Side-chain substitutions in a minibinder against a DUF3226 domain-containing protein

A phenylalanine on a target helix, surrounded by aromatic and other side chains from the binder, was the most distinctive residue of this site. The target was a DUF3226 domain-containing protein from Gammaproteobacteria, possibly a single domain of it, and the binder was a 64-residue minibinder. All structures and binding effects described here were computed, not measured in a laboratory.

Target sequence: MKDINNSKKIIFVEGDDDFHFLCNLLEIQGITDVFVEKINGKSKLKQALRAFKNIDSFDEKESIFIILDADTSFSDTERSIIATLRELQISSPSSHNEIAMNGNTKISFFIMPGKKNTQALERYMNT

Starting binder sequence: DDPDRRRFDFESPTMRRFFGPPSPEAVGNFYSLIRFILEITGAKLSRIEVEKEGDDFSVYVRPQ

Computed backbone of the complex, before any changes:
Amino acid sequence: MKDINNSKKIIFVEGDDDFHFLCNLLEIQGITDVFVEKINGKSKLKQALRAFKNIDSFDEKESIFIILDADTSFSDTERSIIATLRELQISSPSSHNEIAMNGNTKISFFIMPGKKNTQALERYMNT
Amino acid sequence: DDPDRRRFDFESPTMRRFFGPPSPEAVGNFYSLIRFILEITGAKLSRIEVEKEGDDFSVYVRPQ
Repeated sequence: MKDINNSKKIIFVEGDDDFHFLCNLLEIQGITDVFVEKINGKSKLKQALRAFKNIDSFDEKESIFIILDADTSFSDTERSIIATLRELQISSPSSHNEIAMNGNTKISFFIMPGKKNTQALERYMNT
Repeated sequence: DDPDRRRFDFESPTMRRFFGPPSPEAVGNFYSLIRFILEITGAKLSRIEVEKEGDDFSVYVRPQ
């Protein structure tokens, strides 16, 4: 039985639609060792991460990925995630879609709907 | 019909929420999320195909 304690790869998502989309994507990719945790709202992120950091297996995690909705401001959301991780003494990347190391644990976050960047589009579409 | 191939329709409510309205920018954001998930989990990059259907996009993802 997979749960947050015995899974080494964790993805936090905000709500039901996010959860179902991500689980379908992981299934198609054949990824079976990732636990997806719903936080039921952006305002619950700090509480969820604080509880998560206190579990016995926290130091054994290989990766922690956080997916949130920008709502009205991408930069405010980005700053809030970074501040939350810093307050909990978890190493944070400096921006959306980057990876930082907290010990041996990869930490990253993705902010929906993503960053407006025509240059990134050219890199993926230009073949 | 192909169990190893899944279509992601950019007009769907979930895709619109994740990546914005159907556009080349939304496709770019989709690729960005996929690549990061694969890099974070250590999984291999899957084959990704984009098809234009009228004024919309469909993305197909399948395992290696």

That phenylalanine, target F21, initially lay against binder F8 from the first strand and T14, M15, F18 and F19 from the first helix. The binder's second helix ran across target strand residues F65 and F110, while other binder residues met target I28 and Q29. Each step was made on the baseline, meaning the best design up to that point, and compared with it.

Step 1. Versus the baseline, G28→Y + L38→H was predicted to bind about equally well. Both positions lay in the binder's second helix. G28 had only grazed target L121 and Y124, and the tyrosine rested against L121. L38 had made marginal contact with target Q29 and I31, and the histidine packed against Q29 and hydrogen-bonded to it. Binder T14, meanwhile, lost its contact with target F21. The added contacts brought no net benefit, and neither substitution was kept.

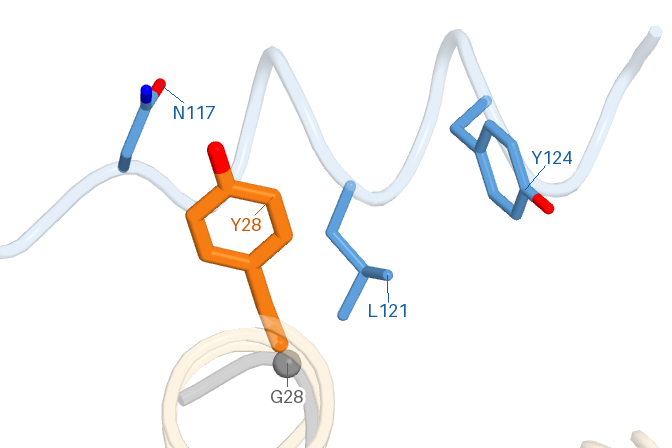
G28→Y near target N117, L121 and Y124, with the old side chain in gray, the new one in orange and target residues in blue. Each close-up shows one of several predicted models, with close polar atoms joined by dashes; the description keeps to bonds found in a majority of the models.

Step 2. Here F19→L + I40→W was examined, and predicted binding was diminished. Binder F19, in the first helix, had rested on target F21, and I40, in the second, on target I99. The variant could not be placed reliably on the target, so there were no new contacts to interpret. Leucine may have been too small to replace the ring, or tryptophan too bulky for its surroundings, but the two effects could not be separated. The baseline stood.

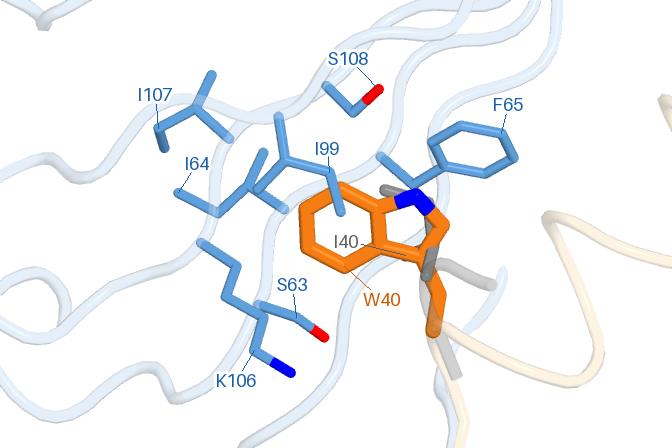
I40→W with target S63, F65, I99, K106 and S108.

Step 3. What Y31→I did was boost predicted binding by a large margin. The tyrosine, in the binder's second helix, had scarcely reached target Y124, whereas isoleucine packed against it. The compact, branched side chain probably fitted the target ring better than a long one with a polar tip. Binder F18 also gained contact with target D17, and binder F19 with target M112 and P113, which suggested a wider adjustment of the fit. Binder F8 let go of target F21, and binder A43 of target I31. The substitution was carried forward.

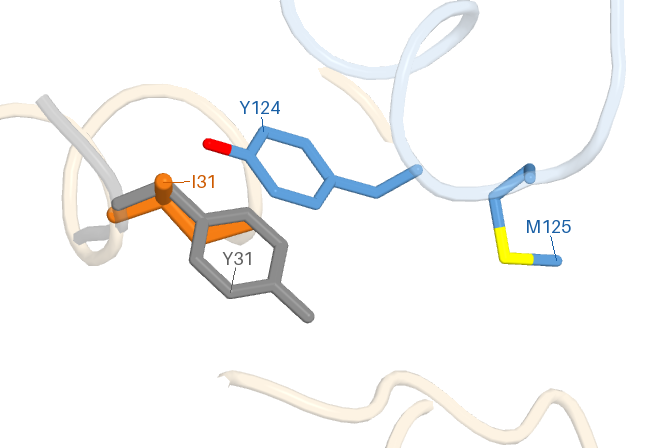
Y31→I with target Y124 and M125.

Step 4. The comparison of V61→Q with the baseline came out far worse for predicted binding. The valine, on the binder's third strand, had lightly touched target I28 and Q29, and glutamine only brushed Q29. The larger changes were remote: binder S32 came off target F110 and binder F36 off target I67 and F109, although binder R17 and L33 gained contacts. Valine suits a strand and packs well in a core, so a polar replacement may have disturbed the binder's own structure. Valine was retained.

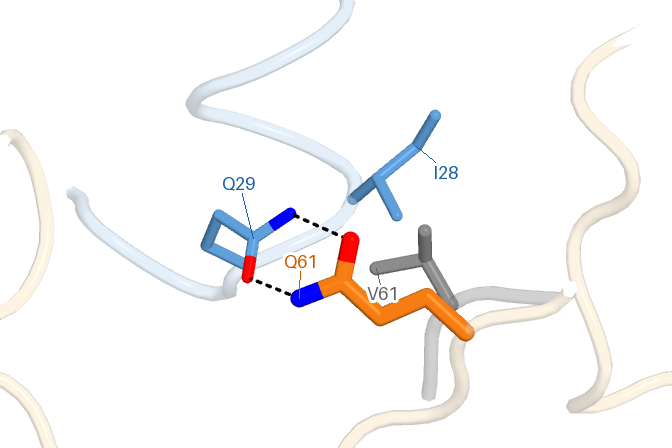
V61→Q with target I28 and Q29.

Step 5. Once R6→H was in the sequence, predicted affinity was essentially unchanged. Arginine and histidine at this position on the binder's first strand both lay against target I28. An isoleucine side chain offers no partner for a charge, so the contact probably needed only some surface to lean on, which either residue supplied. The baseline stayed as it was.

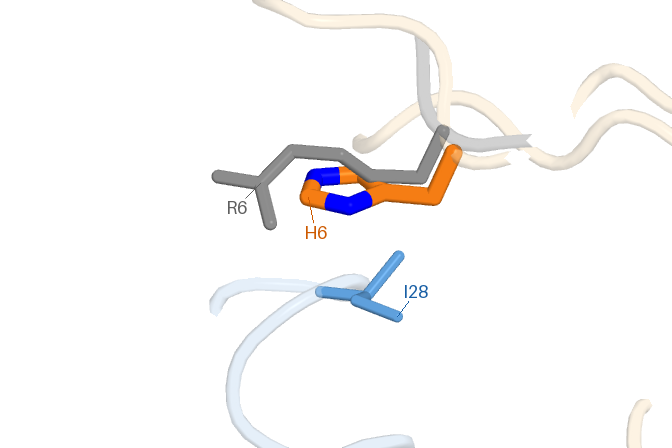
R6→H with target I28.

Step 6. Versus the baseline, R6→H + F36→L was predicted to bind better. Histidine again met target I28, and since it had been neutral alone, the gain probably came from position 36 in the binder's second helix. F36 had covered target F65, I67, N97, S108, F109 and F110. Leucine kept F65, N97 and F110 and added I99. Binder L33 and I37 also settled onto target F65, though a few contacts elsewhere lapsed, and binder R17 gained a salt bridge to target D69. The smaller side chain may have let the helix sit more comfortably on the target strands. Both substitutions entered the baseline.

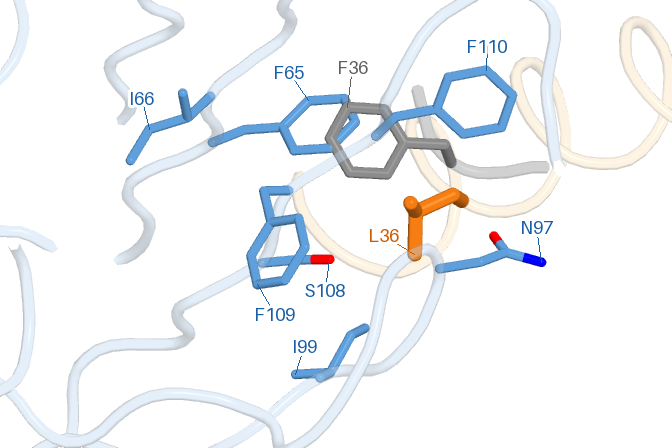
F36→L with target F65, N97, I99, S108, F109 and F110.

Step 7. The next pair examined was R17→K + F19→L, and modelled binding was sharply diminished. In the binder's first helix, R17 had formed salt bridges with target D17 and D69, and lysine kept only the one to D17. F19 had packed against target F21 and M112, whereas leucine merely skimmed M112 and P113. Farther away, binder I48, V61 and P63 lost their packing on the target. Either arginine's broad charged group or phenylalanine's reach could have been the important loss. Both substitutions were dropped.

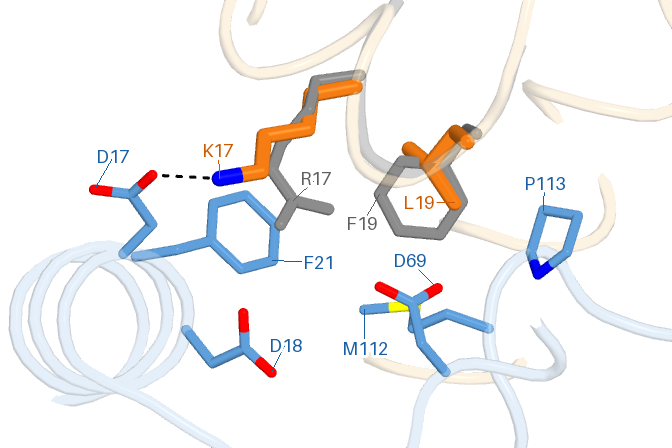
R17→K + F19→L with target D17, D18, F21, D69, M112 and P113.

Step 8. The effect of F19→Y was to reduce predicted binding. The tyrosine kept contact with target M112 and added P113, but it left target F21, and the salt bridge from binder R17 to target D69 disappeared. Only a hydroxyl had been added, so an aromatic ring alone was apparently not enough. A polar tip may have been costly in this largely nonpolar spot and displaced the ring. Phenylalanine stayed.

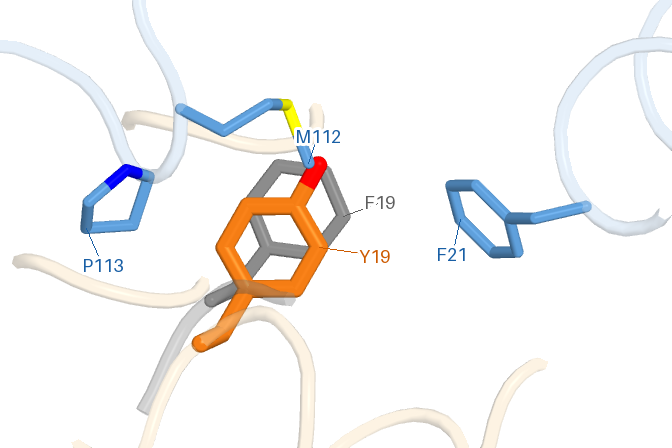
F19→Y with target F21, M112 and P113.

Step 9. Set against the baseline, F18→Y + N29→Y came out roughly equivalent in computed binding. Binder Y18 preserved most of the phenylalanine's packing and added hydrogen bonds to target D18 and the G114 backbone. Binder N29, in the second helix, had hydrogen-bonded to the backbone of target P113 and K115. Its replacement bonded to the I111 backbone and spread over target H96, F110, P113, L121 and Y124. However, binder F19 lost target F21, binder R17 lost target D69, and binder E25 lost target K116. Gains and losses may have cancelled, and the pair was not adopted.

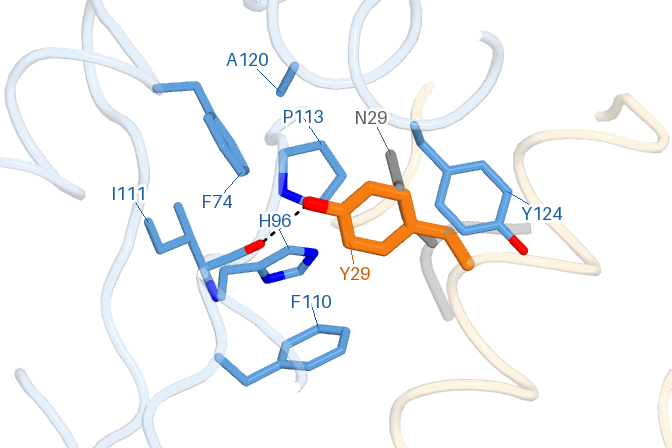
N29→Y with target H96, F110, I111, P113 and Y124.

Step 10. With F57→Y in the sequence, expected affinity was about the same. F57, on the binder's third strand, had no persistent contact with the target, and tyrosine only just reached target L121. The hydroxyl that had been unfavorable at binder position 19 seemed harmless here, probably because it lay at the fringe of the interface. The baseline did not change.

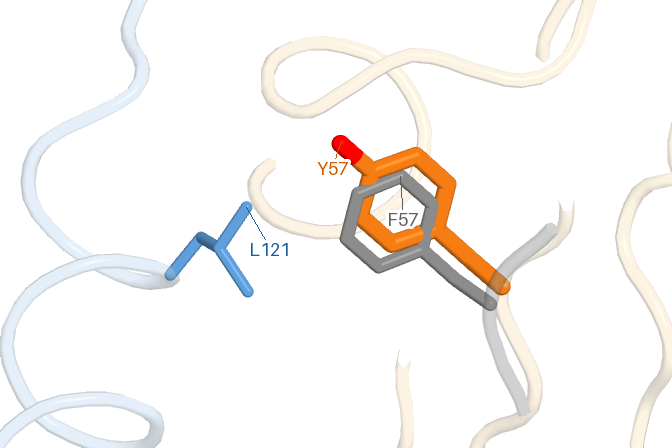
F57→Y with target L121.

Step 11. Versus the baseline, L38→D bound better in the prediction. Leucine had made only glancing contact with target Q29 and I31, while aspartate hydrogen-bonded to Q29. Binder S46 and the backbone of binder I34 also gained hydrogen bonds to that glutamine, although binder F30, V50 and P63 each lost some packing. A short acceptor plausibly helped organize a polar network around the target amide. Histidine had also bonded to Q29 in step 1, alongside another substitution and without net gain, so a single bond was probably not the whole explanation. The aspartate was carried forward.

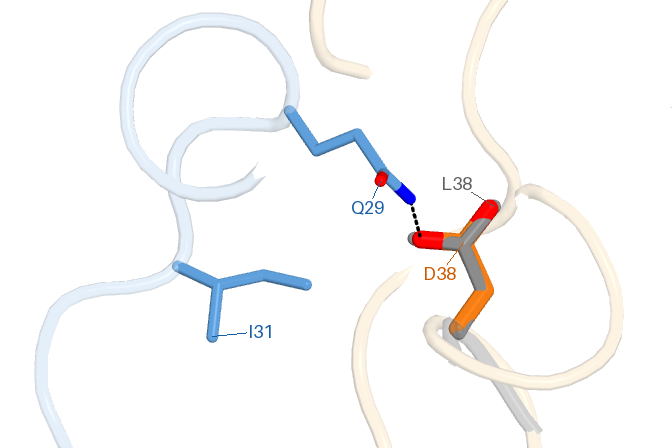
L38→D with target Q29 and I31.

Step 12. When S46→Y was examined, predicted binding fell steeply. The serine, in a binder loop, had hydrogen-bonded to target Q29, which the tyrosine hardly touched. Both residues carry a hydroxyl, but tyrosine holds it much farther from the backbone, presumably too far to serve the same partner. Binder R35 also ended up close to target R123, a potentially repulsive pairing. New packing on target L121 and M125 did not make up the difference, and serine was retained.

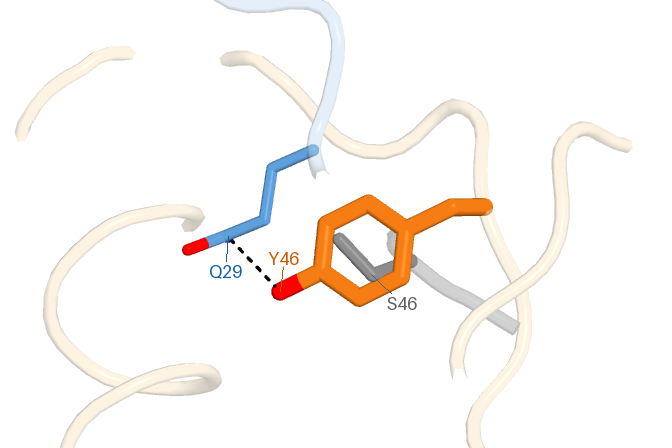
S46→Y with target Q29.

Step 13. What E25→T + V27→L did was reduce modelled binding. Both sat early in the binder's second helix. Threonine kept the glutamate's packing against target K116 and added a hydrogen bond to its backbone, while leucine lost the valine's faint contact with target L121. Binder I37 gained contact with target Q29. These contacts did not explain the decline, and neither substitution could be singled out. The pair was discarded.

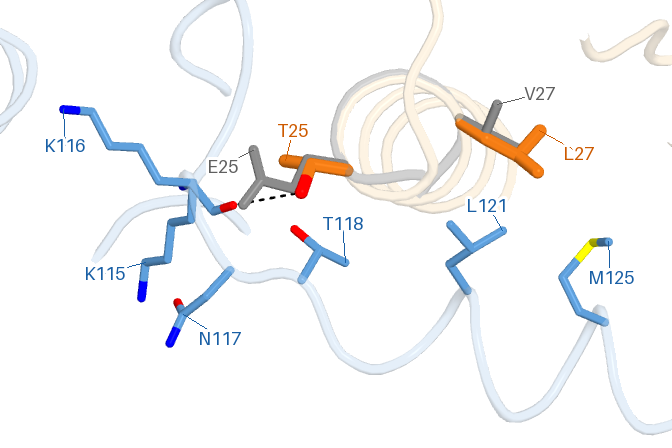
E25→T + V27→L with target K115, K116, N117, T118, L121 and M125.

Step 14. For L33→F against the baseline, the computed result was far worse. Leucine, midway along the binder's second helix, had packed against target F65 and F110. Phenylalanine kept both and reached target L25 and I67 as well. In the first helix, however, binder R17 lost its salt bridge to target D17, binder F18 lost contact with the same aspartate, and binder F19 came off target M112. The larger ring may have acted as a wedge, gaining local contact while shifting the neighboring helix. Leucine stayed.

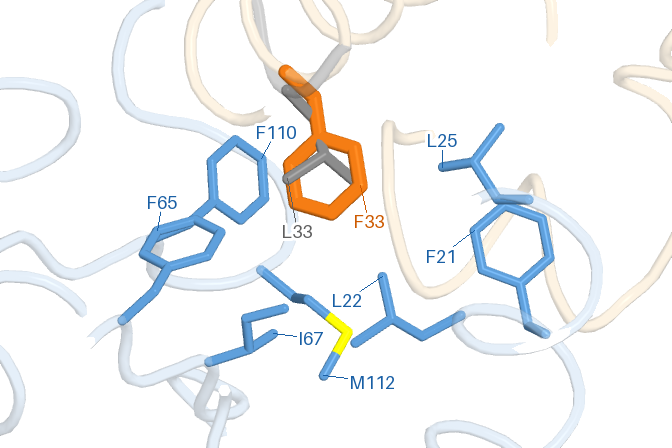
L33→F with target F21, L25, F65, I67, F110 and M112.

Step 15. Once R62→Y was in place, predicted affinity remained much as before. Both side chains, on the binder's third strand, made only passing contact with target I28. Binder I34 lost its packing against target Q29 at no evident cost. The position was probably too peripheral for the choice between a charge and a ring to matter, and the substitution was not kept.

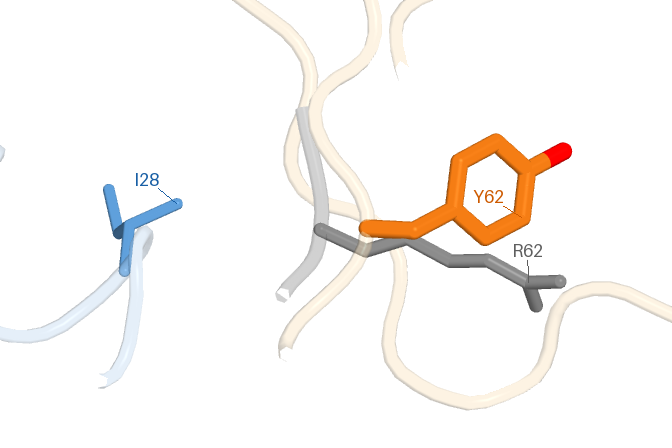
R62→Y with target I28.

Step 16. Compared with the baseline, I40→M was predicted to bind about as well. Near the end of the binder's second helix, isoleucine lay against target S63, F65, K106 and S108. Methionine held those, extended to target I99 and I107, and formed a hydrogen bond from its backbone to S63. The cost of ordering a more flexible side chain may have offset the wider contact. Isoleucine remained in the baseline.

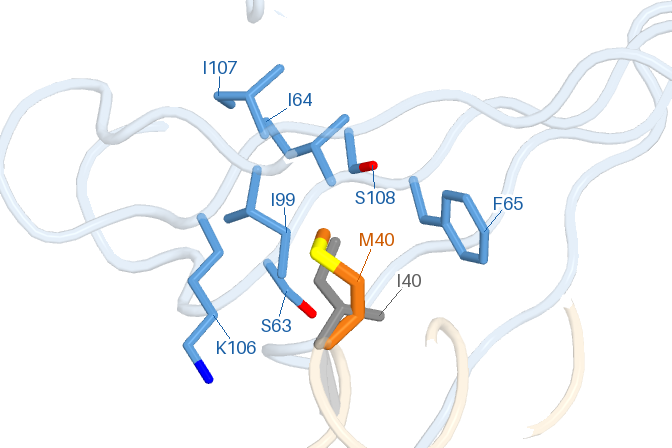
I40→M with target S63, F65, I99, K106, I107 and S108.

Step 17. Here E49→T was examined, and computed binding was essentially unaffected. Neither residue, on the binder's second strand, made lasting contact with the target. Binder F30 picked up target F21 and binder V50 picked up target M125, without a clear benefit. Threonine generally suits strands, but no advantage showed here, and the baseline was unchanged.

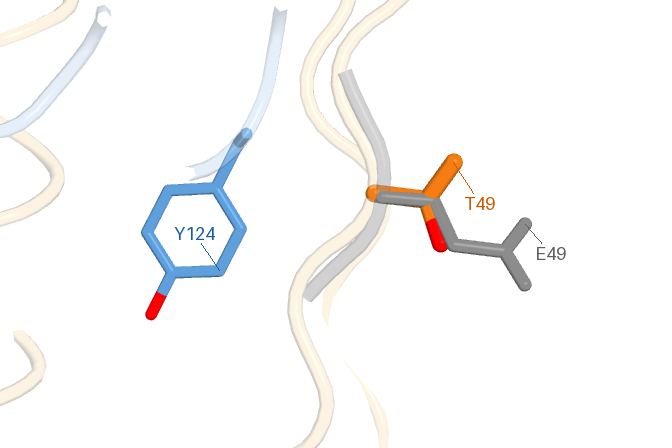
E49→T with target Y124.

Step 18. What E49→V did was leave predicted binding about where it was. Valine likewise found no stable partner on the target, and binder F30 again gained contact with target F21. Charged, polar and nonpolar residues had thus performed alike at binder position 49, consistent with a side chain directed away from the interface. Glutamate was retained.

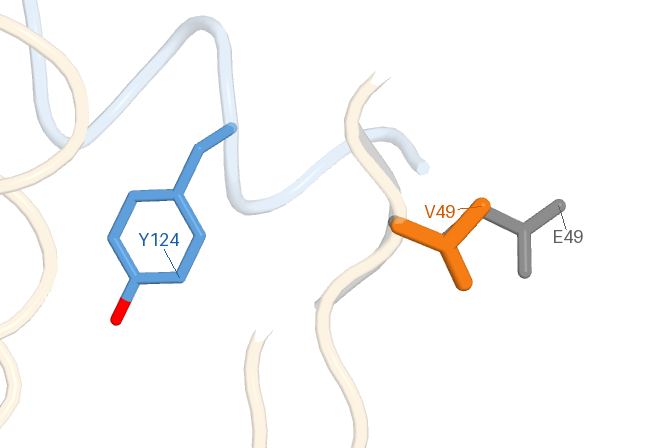
E49→V with target Y124.

The best design overall was the baseline set in step 11, carrying R6→H + Y31→I + F36→L + L38→D. It was predicted to bind far better than the starting design, and its interface was modelled with confidence.

Final binder sequence: DDPDRHRFDFESPTMRRFFGPPSPEAVGNFISLIRLIDEITGAKLSRIEVEKEGDDFSVYVRPQ

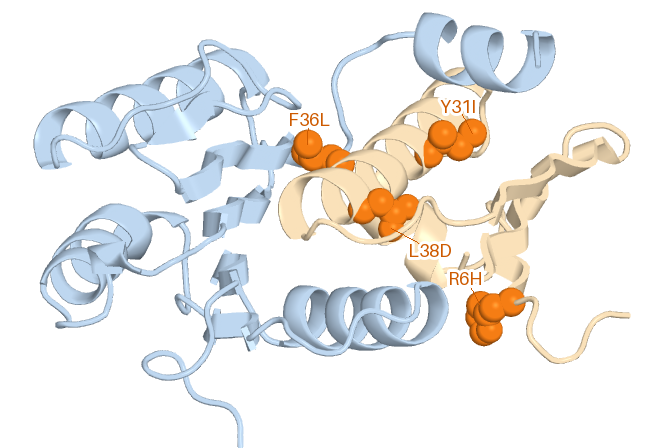
The whole final complex, with the target in pale blue, the binder in pale orange and the side chains that differ from the start as orange spheres.

Taken together, the predictions favored nonpolar side chains of moderate size along the binder's second helix: isoleucine at 31 against target Y124, and leucines at 33 and 36 against target F65 and F110. The aromatic alternative fared worse at each, even where it touched more of the target. Binder position 40 accepted isoleucine or methionine. On the first helix, the favored arrangement placed phenylalanine at 19 against target F21 and M112, accompanied by an aromatic residue at 18 and arginine at 17 beside target D17, although 17 and 18 were never varied alone.

Around target Q29, the predictions favored short hydrogen-bonding side chains, namely aspartate at binder position 38 and serine at 46. They also favored valine at binder position 61, next to target I28. Binder positions 6, 49, 57 and 62 tolerated the alternatives tried. The clearest things to avoid were a large ring at binder position 31, 33 or 46, glutamine at 61, and an added hydroxyl at 19.